# Shaping a minibinder for TsaE

The binder covers a surface of TsaE made of an exposed strand edge, a short helical stretch rich in glutamate and the loops around them. This tRNA threonylcarbamoyladenosine biosynthesis protein comes from Desulfobulbaceae bacterium A2. All structures and binding outcomes here are computed, and none is measured.

Target sequence: MSTFSLPDPDRTQAWGMRLGAMLRAGDCLLLTGGLGAGKTTLTQAIALGLGLPADVPVTSPSFSLLHQYPGGRLPLAHLDLYRLSGPADVESSGLLEYLAPGDEVVVVEWPDRLGPYMPPDCLEIVLDIPRGGQGRTVTLVPHGSGWQERLLFVSSLLP

Starting binder, 67 residues: SRAERIAAEMQRLVAGAADLGLRLDFDPDSPDPFSLYLDGPPNPERRPVMREFRRLFRIYYDAFRAQ

Here is the predicted structure of the unmutated complex.
Amino acid sequence: MSTFSLPDPDRTQAWGMRLGAMLRAGDCLLLTGGLGAGKTTLTQAIALGLGLPADVPVTSPSFSLLHQYPGGRLPLAHLDLYRLSGPADVESSGLLEYLAPGDEVVVVEWPDRLGPYMPPDCLEIVLDIPRGGQGRTVTLVPHGSGWQERLLFVSSLLP
Amino acid sequence: SRAERIAAEMQRLVAGAADLGLRLDFDPDSPDPFSLYLDGPPNPERRPVMREFRRLFRIYYDAFRAQ
């Protein structure tokens, strides 16, 4: 587990792009944070790091539940679980198929709705707004031995 | 193109599952995302459809990148 600060949006974008550049096929990222904490902004930065063109909009799929993007060096699936109440709704949505091992990068917003369906191998990224309202506090929570080994490298991506 | 044929297959897959509450928005002339919507009550039969959709998207991705 690692905690650090991103003091402004430019640093958030730079870190997110560096993270996206190091992702591997099948990597799963869980983005935790309240409304306005920057989850979708970070997802856009990750998408840029994967090589999606800058003019491709990355928006929250909260209304649609799932967006898939073909334009980067790896396929990207972006899930937003905000509208689901918990694990039973996740199961009935059919989205569990995207939490199984696969070839794309998967980014999940509002992952607390997963309950027991949380993937055993994933990186949880917790975004908080610090007191005083400037920037973001980021906490990295690795799940599974693969991400535990990678945590030091991910932490070293600070701009 | 091959990417267009696969996208059409993905659209047919989801259209055939409309009674399961699945709906797909896709623009074949754009790099815009495939947006999959969920409307309707819980239905475990969505899982095989979503599995096939995920499989077809990987094939679409490979064809898209080869263009």
């Amino acid at each position: 587990m690692s905690t650090f600060s991103l003091p402004d949006p430019d640093r958030t974008q730079a870190w997110g792009m560096r993270l996206g550049a190091m992702l591997r096929a099948g990597d799963c990222l869980l983005l935790t944070g309240g409304l306005g904490a920057g989850k979708t902004t970070l997802t856009q930065a990750i998408a840029l790091g994967l090589g999606l063109p800058a003019d491709v909009p990355v928006t929250s799929p909260s209304f649609s539940l799932l967006h898939q993007y073909p334009g980067g060096r790896l396929p990207l699936a972006h899930l937003d679980l905000y509208r689901l109440s918990g694990p039973a709704d996740v199961e009935s949505s059919g989205l569990l198929e995207y939490l199984a091992p696969g070839d794309e990068v998967v980014v999940v917003e509002w992952p607390d709705r997963l309950g027991p369906y949380m993937p055993p191998d994933c990186l949880e990224i917790v975004l908080d707004i610090p007191r005083g309202g400037q920037g973001r506090t980021v906490t990295l929570v690795p799940h599974g031995s693969g991400w535990q080994e990678r945590l030091l490298f991910v932490s070293s991506l600070l701009p | 193109s091959r990417a267009e044929r696969i996208a059409a297959e993905m659209q047919r897959l989801v259209a055939g599952a409309a009674d399961l509450g699945l709906r797909l928005d896709f623009d074949p002339d754009s790099p815009d995302p495939f947006s999959l919507y969920l409307d309707g009550p819980p239905n475990p039969e969505r899982r095989p459809v979503m599995r096939e959709f995920r499989r077809l998207f990987r094939i679409y991705y490979d064809a898209f990148r080869a263009q």

At the start, the binder's second strand (F34 to L38) pairs with the target strand around L66 and Q68. Its second helix runs from target S93 past E97 to the loop beginning at P70. Edits always refer to binder residues, and each design is built on the best design so far.

## Design 1: F53→Y + R65→I

Within the binder, F53→Y + R65→I greatly decreases predicted affinity. Both sit on the second helix. F53 only grazes the target, whereas tyrosine hydrogen-bonds to target Q68. Isoleucine cannot make R65's bond to the target G71 backbone, and binder F57 loses contact with target Y69. The new bond apparently does not repay these losses.

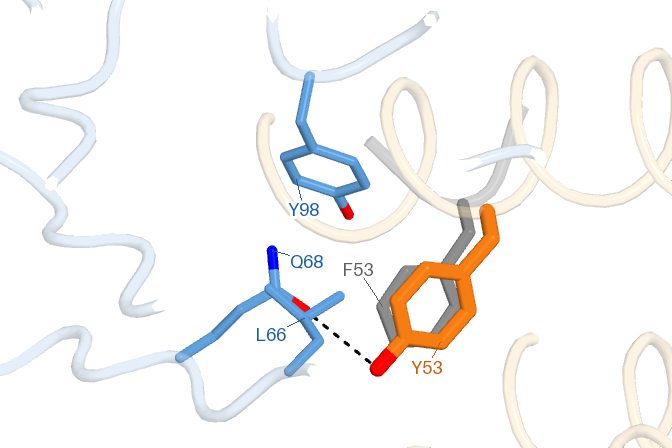
F53→Y near target L66, Q68 and Y98, with the old side chain gray, the new one orange and target residues blue. Here and below, any dashes link polar atoms that lie close in one sampled model; the text counts only contacts that most of the models share.

## Design 2: F34→N + F57→Y

With F34→N + F57→Y, modelled binding suffers. On the strand, asparagine keeps the backbone bond to target Q68. On the helix, tyrosine still meets target Q68 and P70 but no longer Y69, and binder R47 and R54 each give up a contact. The extra hydroxyl may fit poorly here.

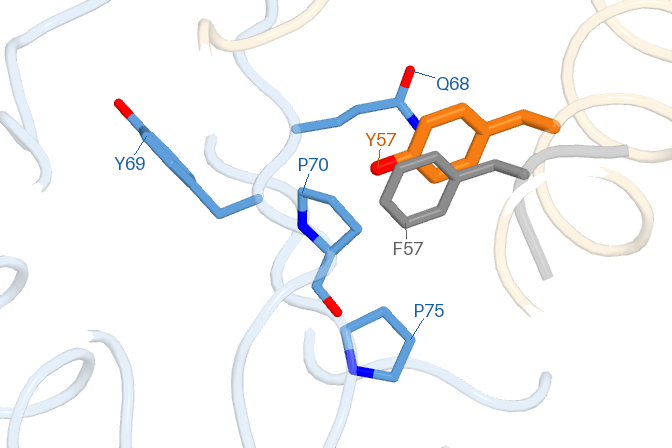
F57→Y beside target Q68, Y69, P70 and P75.

## Design 3: D32→Y + L38→N

In silico, D32→Y + L38→N looks like an upgrade. D32, in the loop before the strand, hardly reaches the target. Tyrosine lies against target H67 and Y69 and hydrogen-bonds to T59. N38 keeps target L65 but loses S93, and the strand's backbone bonds to Q68 and L66 give way to one with L65. Added aromatic surface is a plausible source of the gain. Both edits are carried forward.

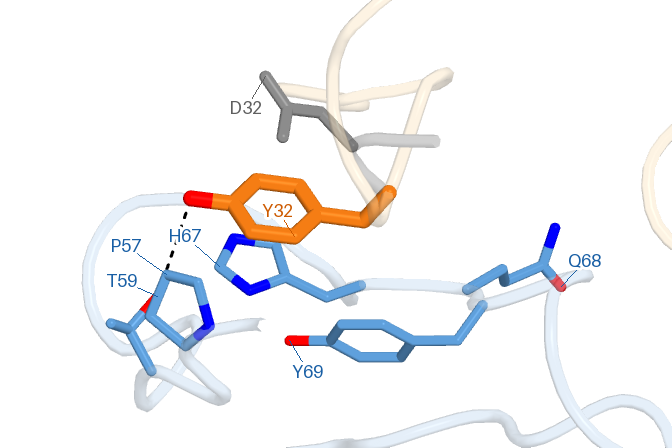
D32→Y near target T59, H67 and Y69.

## Design 4: R47→K + Y61→W

R47→K + Y61→W is predicted to give a much looser binder than design 3. The shorter lysine loses R47's salt bridges to target E91 and E97. Further along the helix, Y61 rests on target P70, L74 and P75 and hydrogen-bonds to the backbone of G72, R73 and L74. Tryptophan keeps the nonpolar contacts but bonds to P70 instead. Either loss could matter.

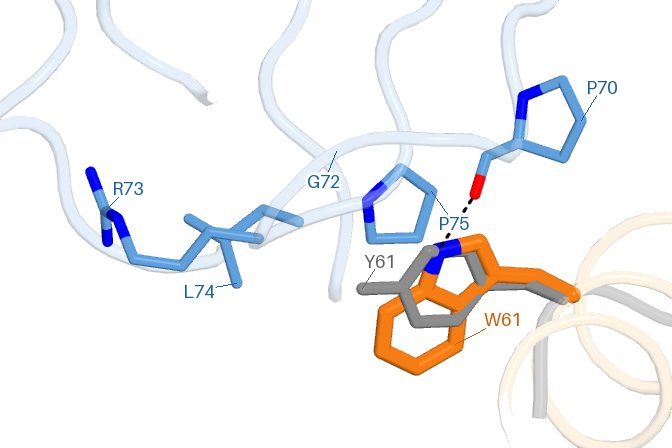
Y61→W at the target loop from P70 to P75.

## Design 5: F53→L + R54→K

The binder carrying F53→L + R54→K falls far below the best design so far in predicted binding. Position 53 remains peripheral. R54 bonds to the backbone of target E97 and A100 and forms a salt bridge with E104. Of these links, lysine keeps only E97, probably because a single amine cannot span as many partners as a guanidinium group.

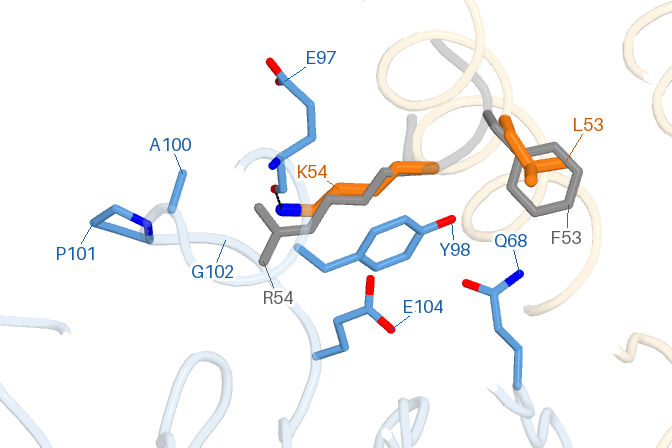
F53→L + R54→K near target E97, Y98, A100 and E104.

## Design 6: R46→A + Y61→F

The R46→A + Y61→F change lowers computed affinity. Alanine gives up most of R46's contact with target S93. Phenylalanine still covers target P70, L74 and P75 but, lacking a hydroxyl, makes no bonds to the loop backbone. This suggests that the polar tip of Y61 contributes, though the alanine may share the cost.

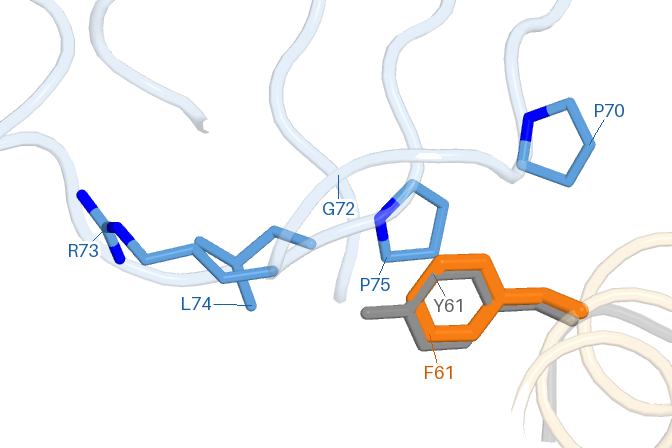
Y61→F beside target P70, G72, R73, L74 and P75.

## Design 7: N43→D + M50→I

For N43→D + M50→I, predicted binding suffers badly, and the model finds no reliable placement for the binder. Before the edits, loop residue N43 makes a backbone bond with target S92, and M50 lies across target L65, G94, E97 and Y98. Aspartate adds negative charge near an acidic surface, while branched isoleucine lacks methionine's flexible reach. Either might be responsible.

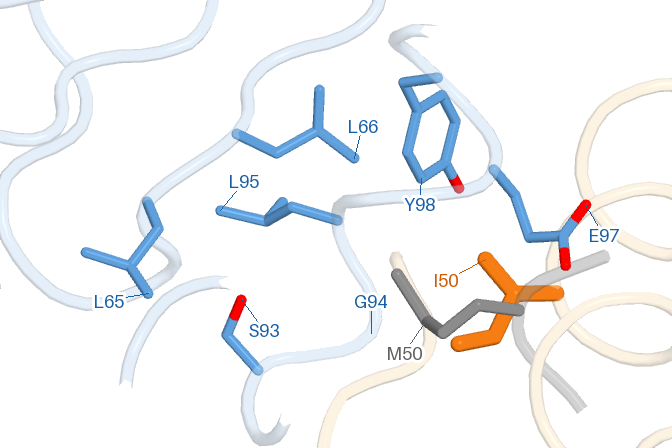
M50→I near target L65, G94, E97 and Y98.

## Design 8: F53→L + F57→L

Computationally, F53→L + F57→L looks like a major downgrade, again with no trustworthy bound arrangement. F57 normally presses on target Q68 and P70, while F53 only brushes Q68 and Y98. Removing rings on successive helical turns may leave this face underfilled or disturb the binder's own fold.

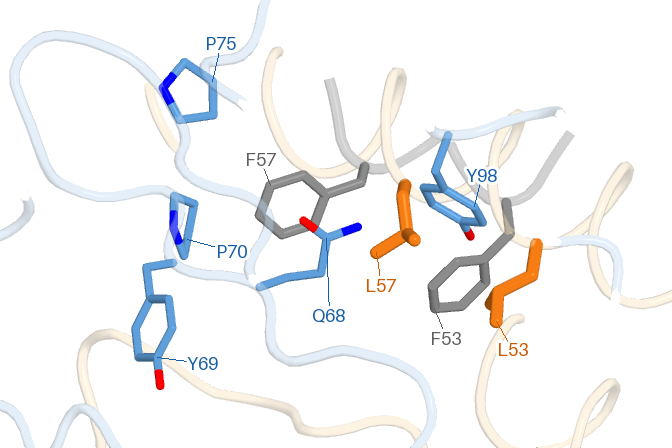
F53→L + F57→L near target Q68, P70 and Y98.

## Design 9: R58→Y + Y61→V

R58→Y + Y61→V is expected to loosen binding. Y58 extends the helix's contact with target D103 to G102 and E104 and adds hydrogen bonds. Valine, however, loses target L74 and all of Y61's bonds to the loop. The gains at position 58 seem insufficient to replace them.

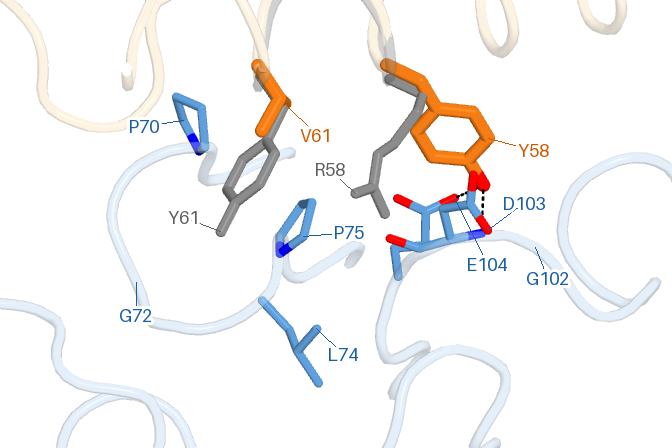
R58→Y + Y61→V near target P70, P75, D103 and E104.

## Design 10: F34→L + F57→Y

Carrying F34→L + F57→Y, the binder is predicted to underperform design 3 by a wide margin. L34 recovers the backbone bond with target Q68. Y57 bonds to the target Y69 backbone but leaves P70, and binder P31 and Y32 shed contacts. Both designs with Y57 decline, although both also replace F34.

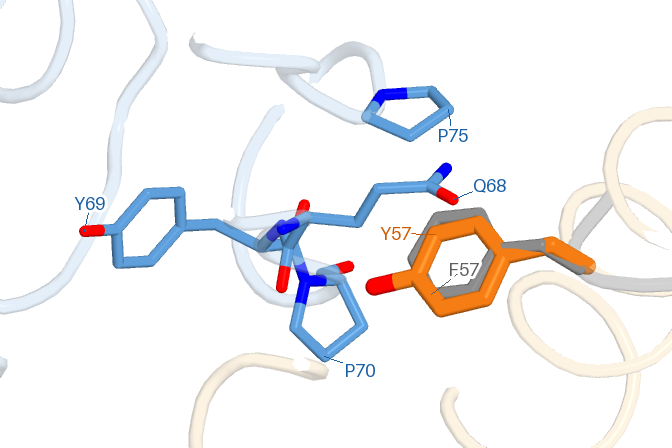
F57→Y next to target Q68, Y69 and P70.

## Design 11: Y32→S + Y61→W

The Y32→S + Y61→W change sharply reduces predicted affinity. Serine stays against target H67 and Y69, exchanging the T59 hydrogen bond for one to the Q68 backbone, but offers much less surface. W61 again bonds to target P70 in place of G72, R73 and L74, suggesting that its ring nitrogen is a poor substitute for the hydroxyl.

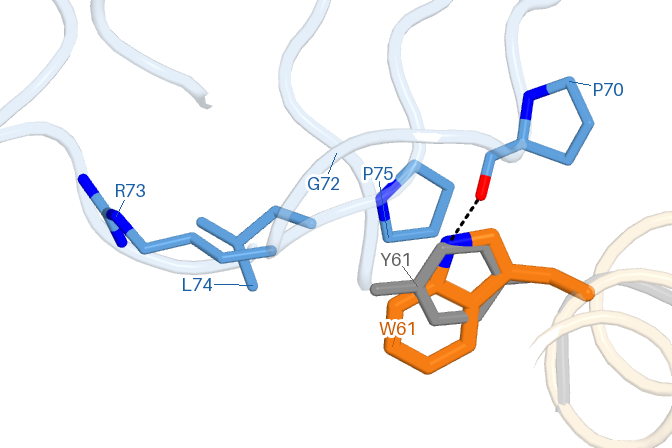
Y61→W against target P70, L74 and P75.

## Design 12: Y32→Q + F57→W

With Y32→Q + F57→W, modelled binding deteriorates greatly. Glutamine keeps target H67 and Y69 but loses T59. Tryptophan reaches further than F57, adding target Y69, P75 and a bond to E104, while binder P31 and R47 lose contacts. The contacts do not readily explain so large a drop.

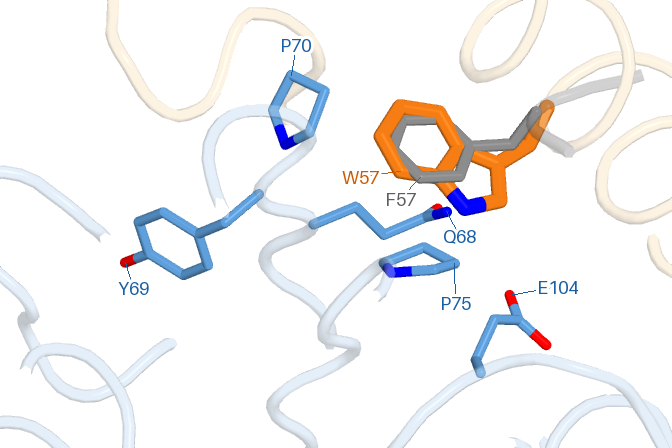
F57→W among target Q68, Y69, P70, P75 and E104.

## Design 13: Y37→I + N38→F

In the model, Y37→I + N38→F comes out as an upgrade. Isoleucine preserves the strand's contacts with target F63 and S64. F38 lies against target L65 and L95, with backbone hydrogen bonds to S64 and R83. Binder Y32 trades its T59 bond for contact with target P53 and V56. A nonpolar side chain plausibly suits the two leucines better than asparagine does. Both edits are kept, making this the best design so far.

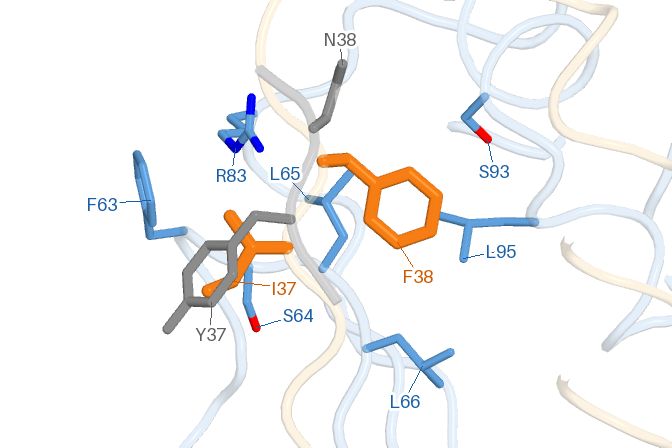
Y37→I + N38→F near target F63, S64, L65, R83 and L95.

## Design 14: F38→L + Y61→H

F38→L + Y61→H is predicted to bind neither tighter nor looser than design 13. Leucine keeps the backbone bonds and both target leucines, and adds S93. Histidine leaves target P70 but retains L74 and P75 and bonds to the G71 and G72 backbone. Each seems to preserve its predecessor's essential chemistry, though opposing effects could cancel. Design 13 remains the base.

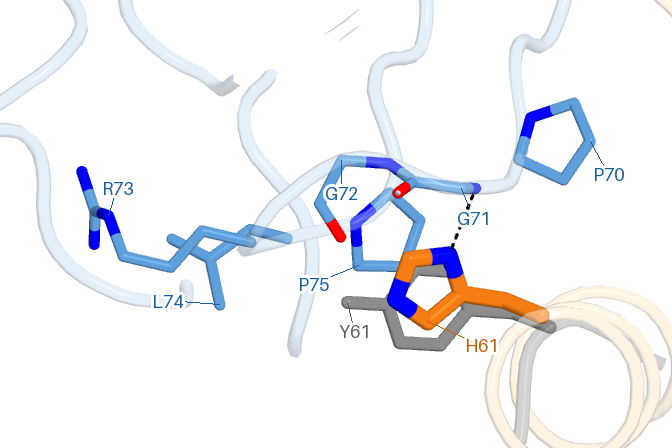
Y61→H beside target G71, G72, L74 and P75.

## Design 15: Y32→A + R65→Y

The binder with Y32→A + R65→Y trails far behind the best design so far in predicted binding. Y32 spans target P53, V56, Y69 and P70, whereas alanine reaches only Y69. Y65 gains bonds to the target G71 and G72 backbone, but these apparently cannot offset the lost surface.

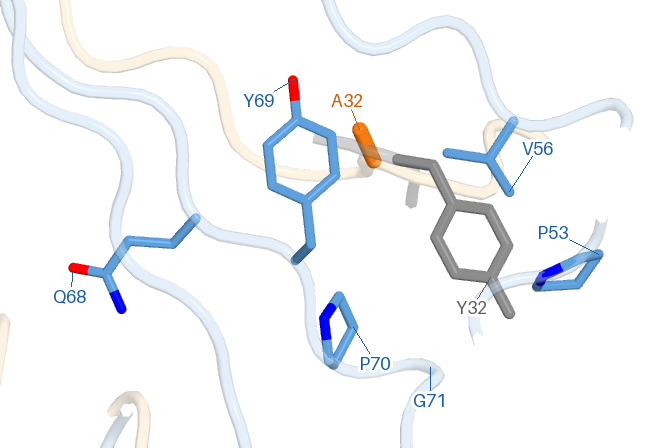
Y32→A near target P53, V56, Y69 and P70.

## Design 16: L36→T + F64→I

L36→T + F64→I greatly decreases computed affinity, and the binder docks differently. L36 rests on target L66 and pairs with its backbone, while threonine instead bonds to Q68 and Y98. On the helix, I64 holds no lasting contact where F64 covers target P70 and G71. Weakening two separate nonpolar contacts may let the binder slip.

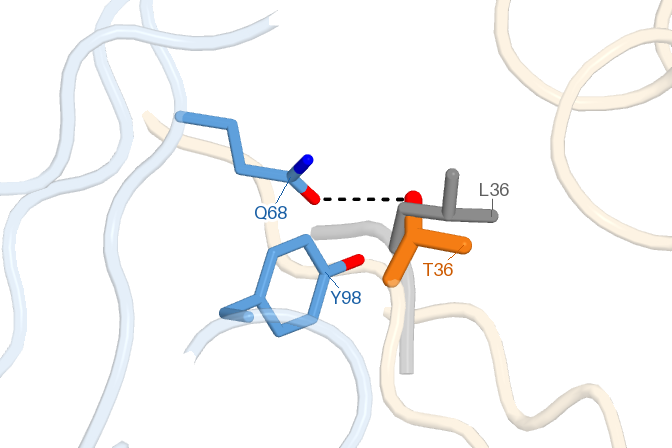
L36→T near target Q68 and Y98, with the old binder laid onto the new pose.

## Design 17: Y32→V + R46→Q

For Y32→V + R46→Q, predicted binding falls steeply. Valine merely skims target P57, abandoning the patch that tyrosine covers. Q46 exchanges contact with target S93 for a bond to the G94 backbone. Hydrophobicity without reach seems inadequate at position 32.

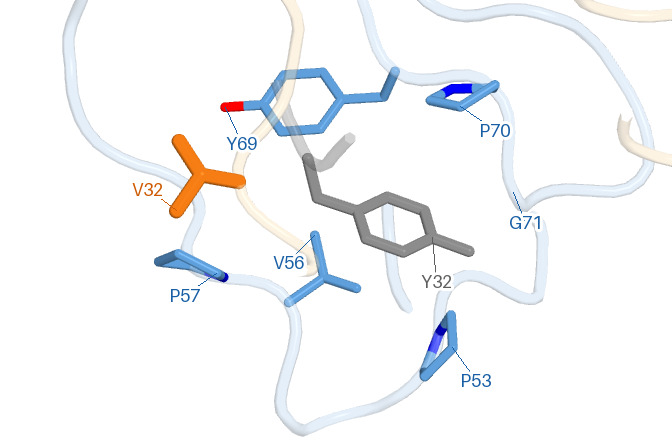
Y32→V near target P53, V56, P57, Y69 and P70.

## Design 18: Y32→A + F53→L

In silico, Y32→A + F53→L looks like a downgrade. Alanine again vacates the tyrosine's patch, and binder P31 shifts from target P70 to V56. L53 is as marginal as F53, pointing to position 32 as the likelier cause. The drop is milder than in design 15, so the accompanying edit also matters.

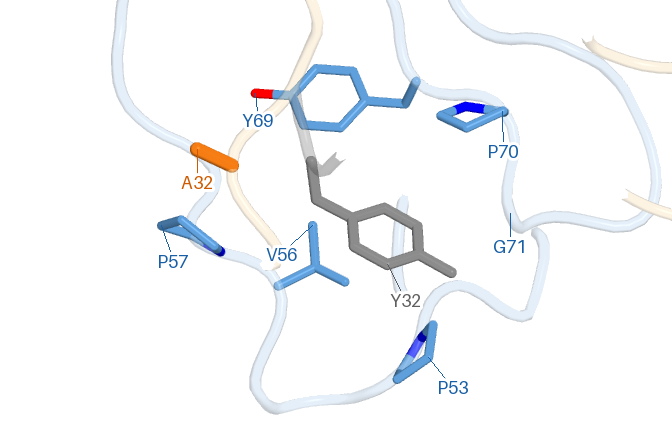
Y32→A beside target P53, V56, P57, Y69 and P70.

## Design 19: L36→E + I37→V

L36→E + I37→V is predicted to make a far looser binder, with no dependable docking position. Glutamate puts a charge where L36 meets target L66, and valine trims the side chain facing target F63 and S64. Burying that charge is the more probable problem, but neither edit is tested alone.

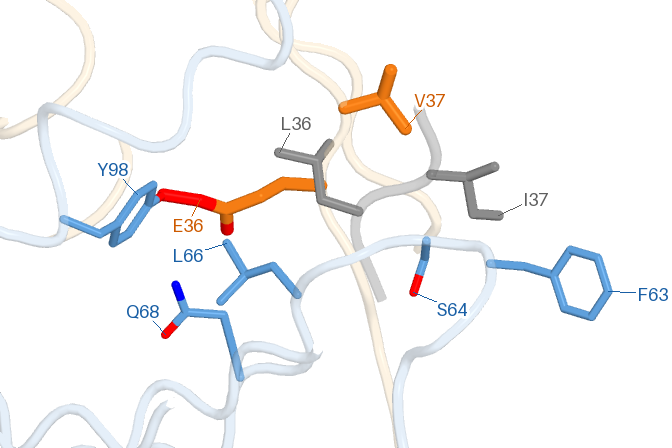
L36→E + I37→V near target F63, S64 and L66.

## What TsaE asks of a binder

Design 13 is the best overall. It differs from the start by D32→Y + Y37→I + L38→F, is predicted to bind far better, and has a confidently modelled interface.

Final sequence: SRAERIAAEMQRLVAGAADLGLRLDFDPDSPYPFSLIFDGPPNPERRPVMREFRRLFRIYYDAFRAQ

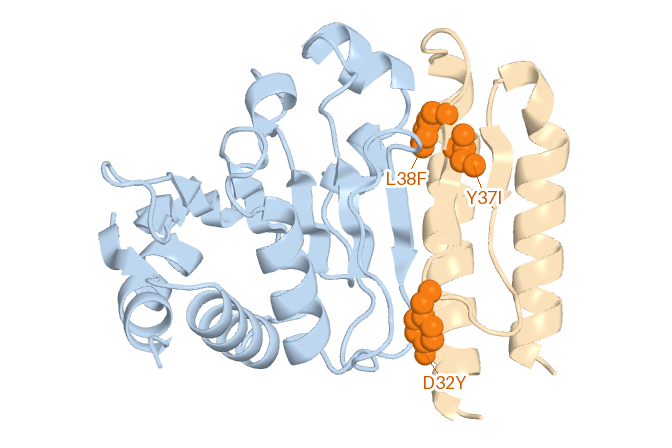
The final complex, with the target pale blue, the binder pale orange and side chains that differ from the start as orange spheres.

Because every design pairs two edits, single-position preferences are inferences. The predictions favor a binder strand whose backbone pairs with target S64, L66 and Q68 at positions 38, 36 and 34. They favor leucine at 36, isoleucine at 37, and phenylalanine or leucine at 38 against target L65 and L95. In the preceding loop, tyrosine at 32 provides broad coverage that smaller side chains lack.

Along the helix, they favor flexible methionine at 50, arginines at 47 and 54 facing the target's glutamates, and phenylalanines at 57 and 64 around target P70. F53 is worth keeping despite its slight contact. Position 61 appears to need a ring whose polar group reaches the target backbone around G72, as tyrosine and histidine do.

The predictions disfavor shortening those arginines to lysine, tryptophan at 57 or 61, and polar or charged residues at 36. New hydrogen bonds are not worth seeking at the expense of these established contacts.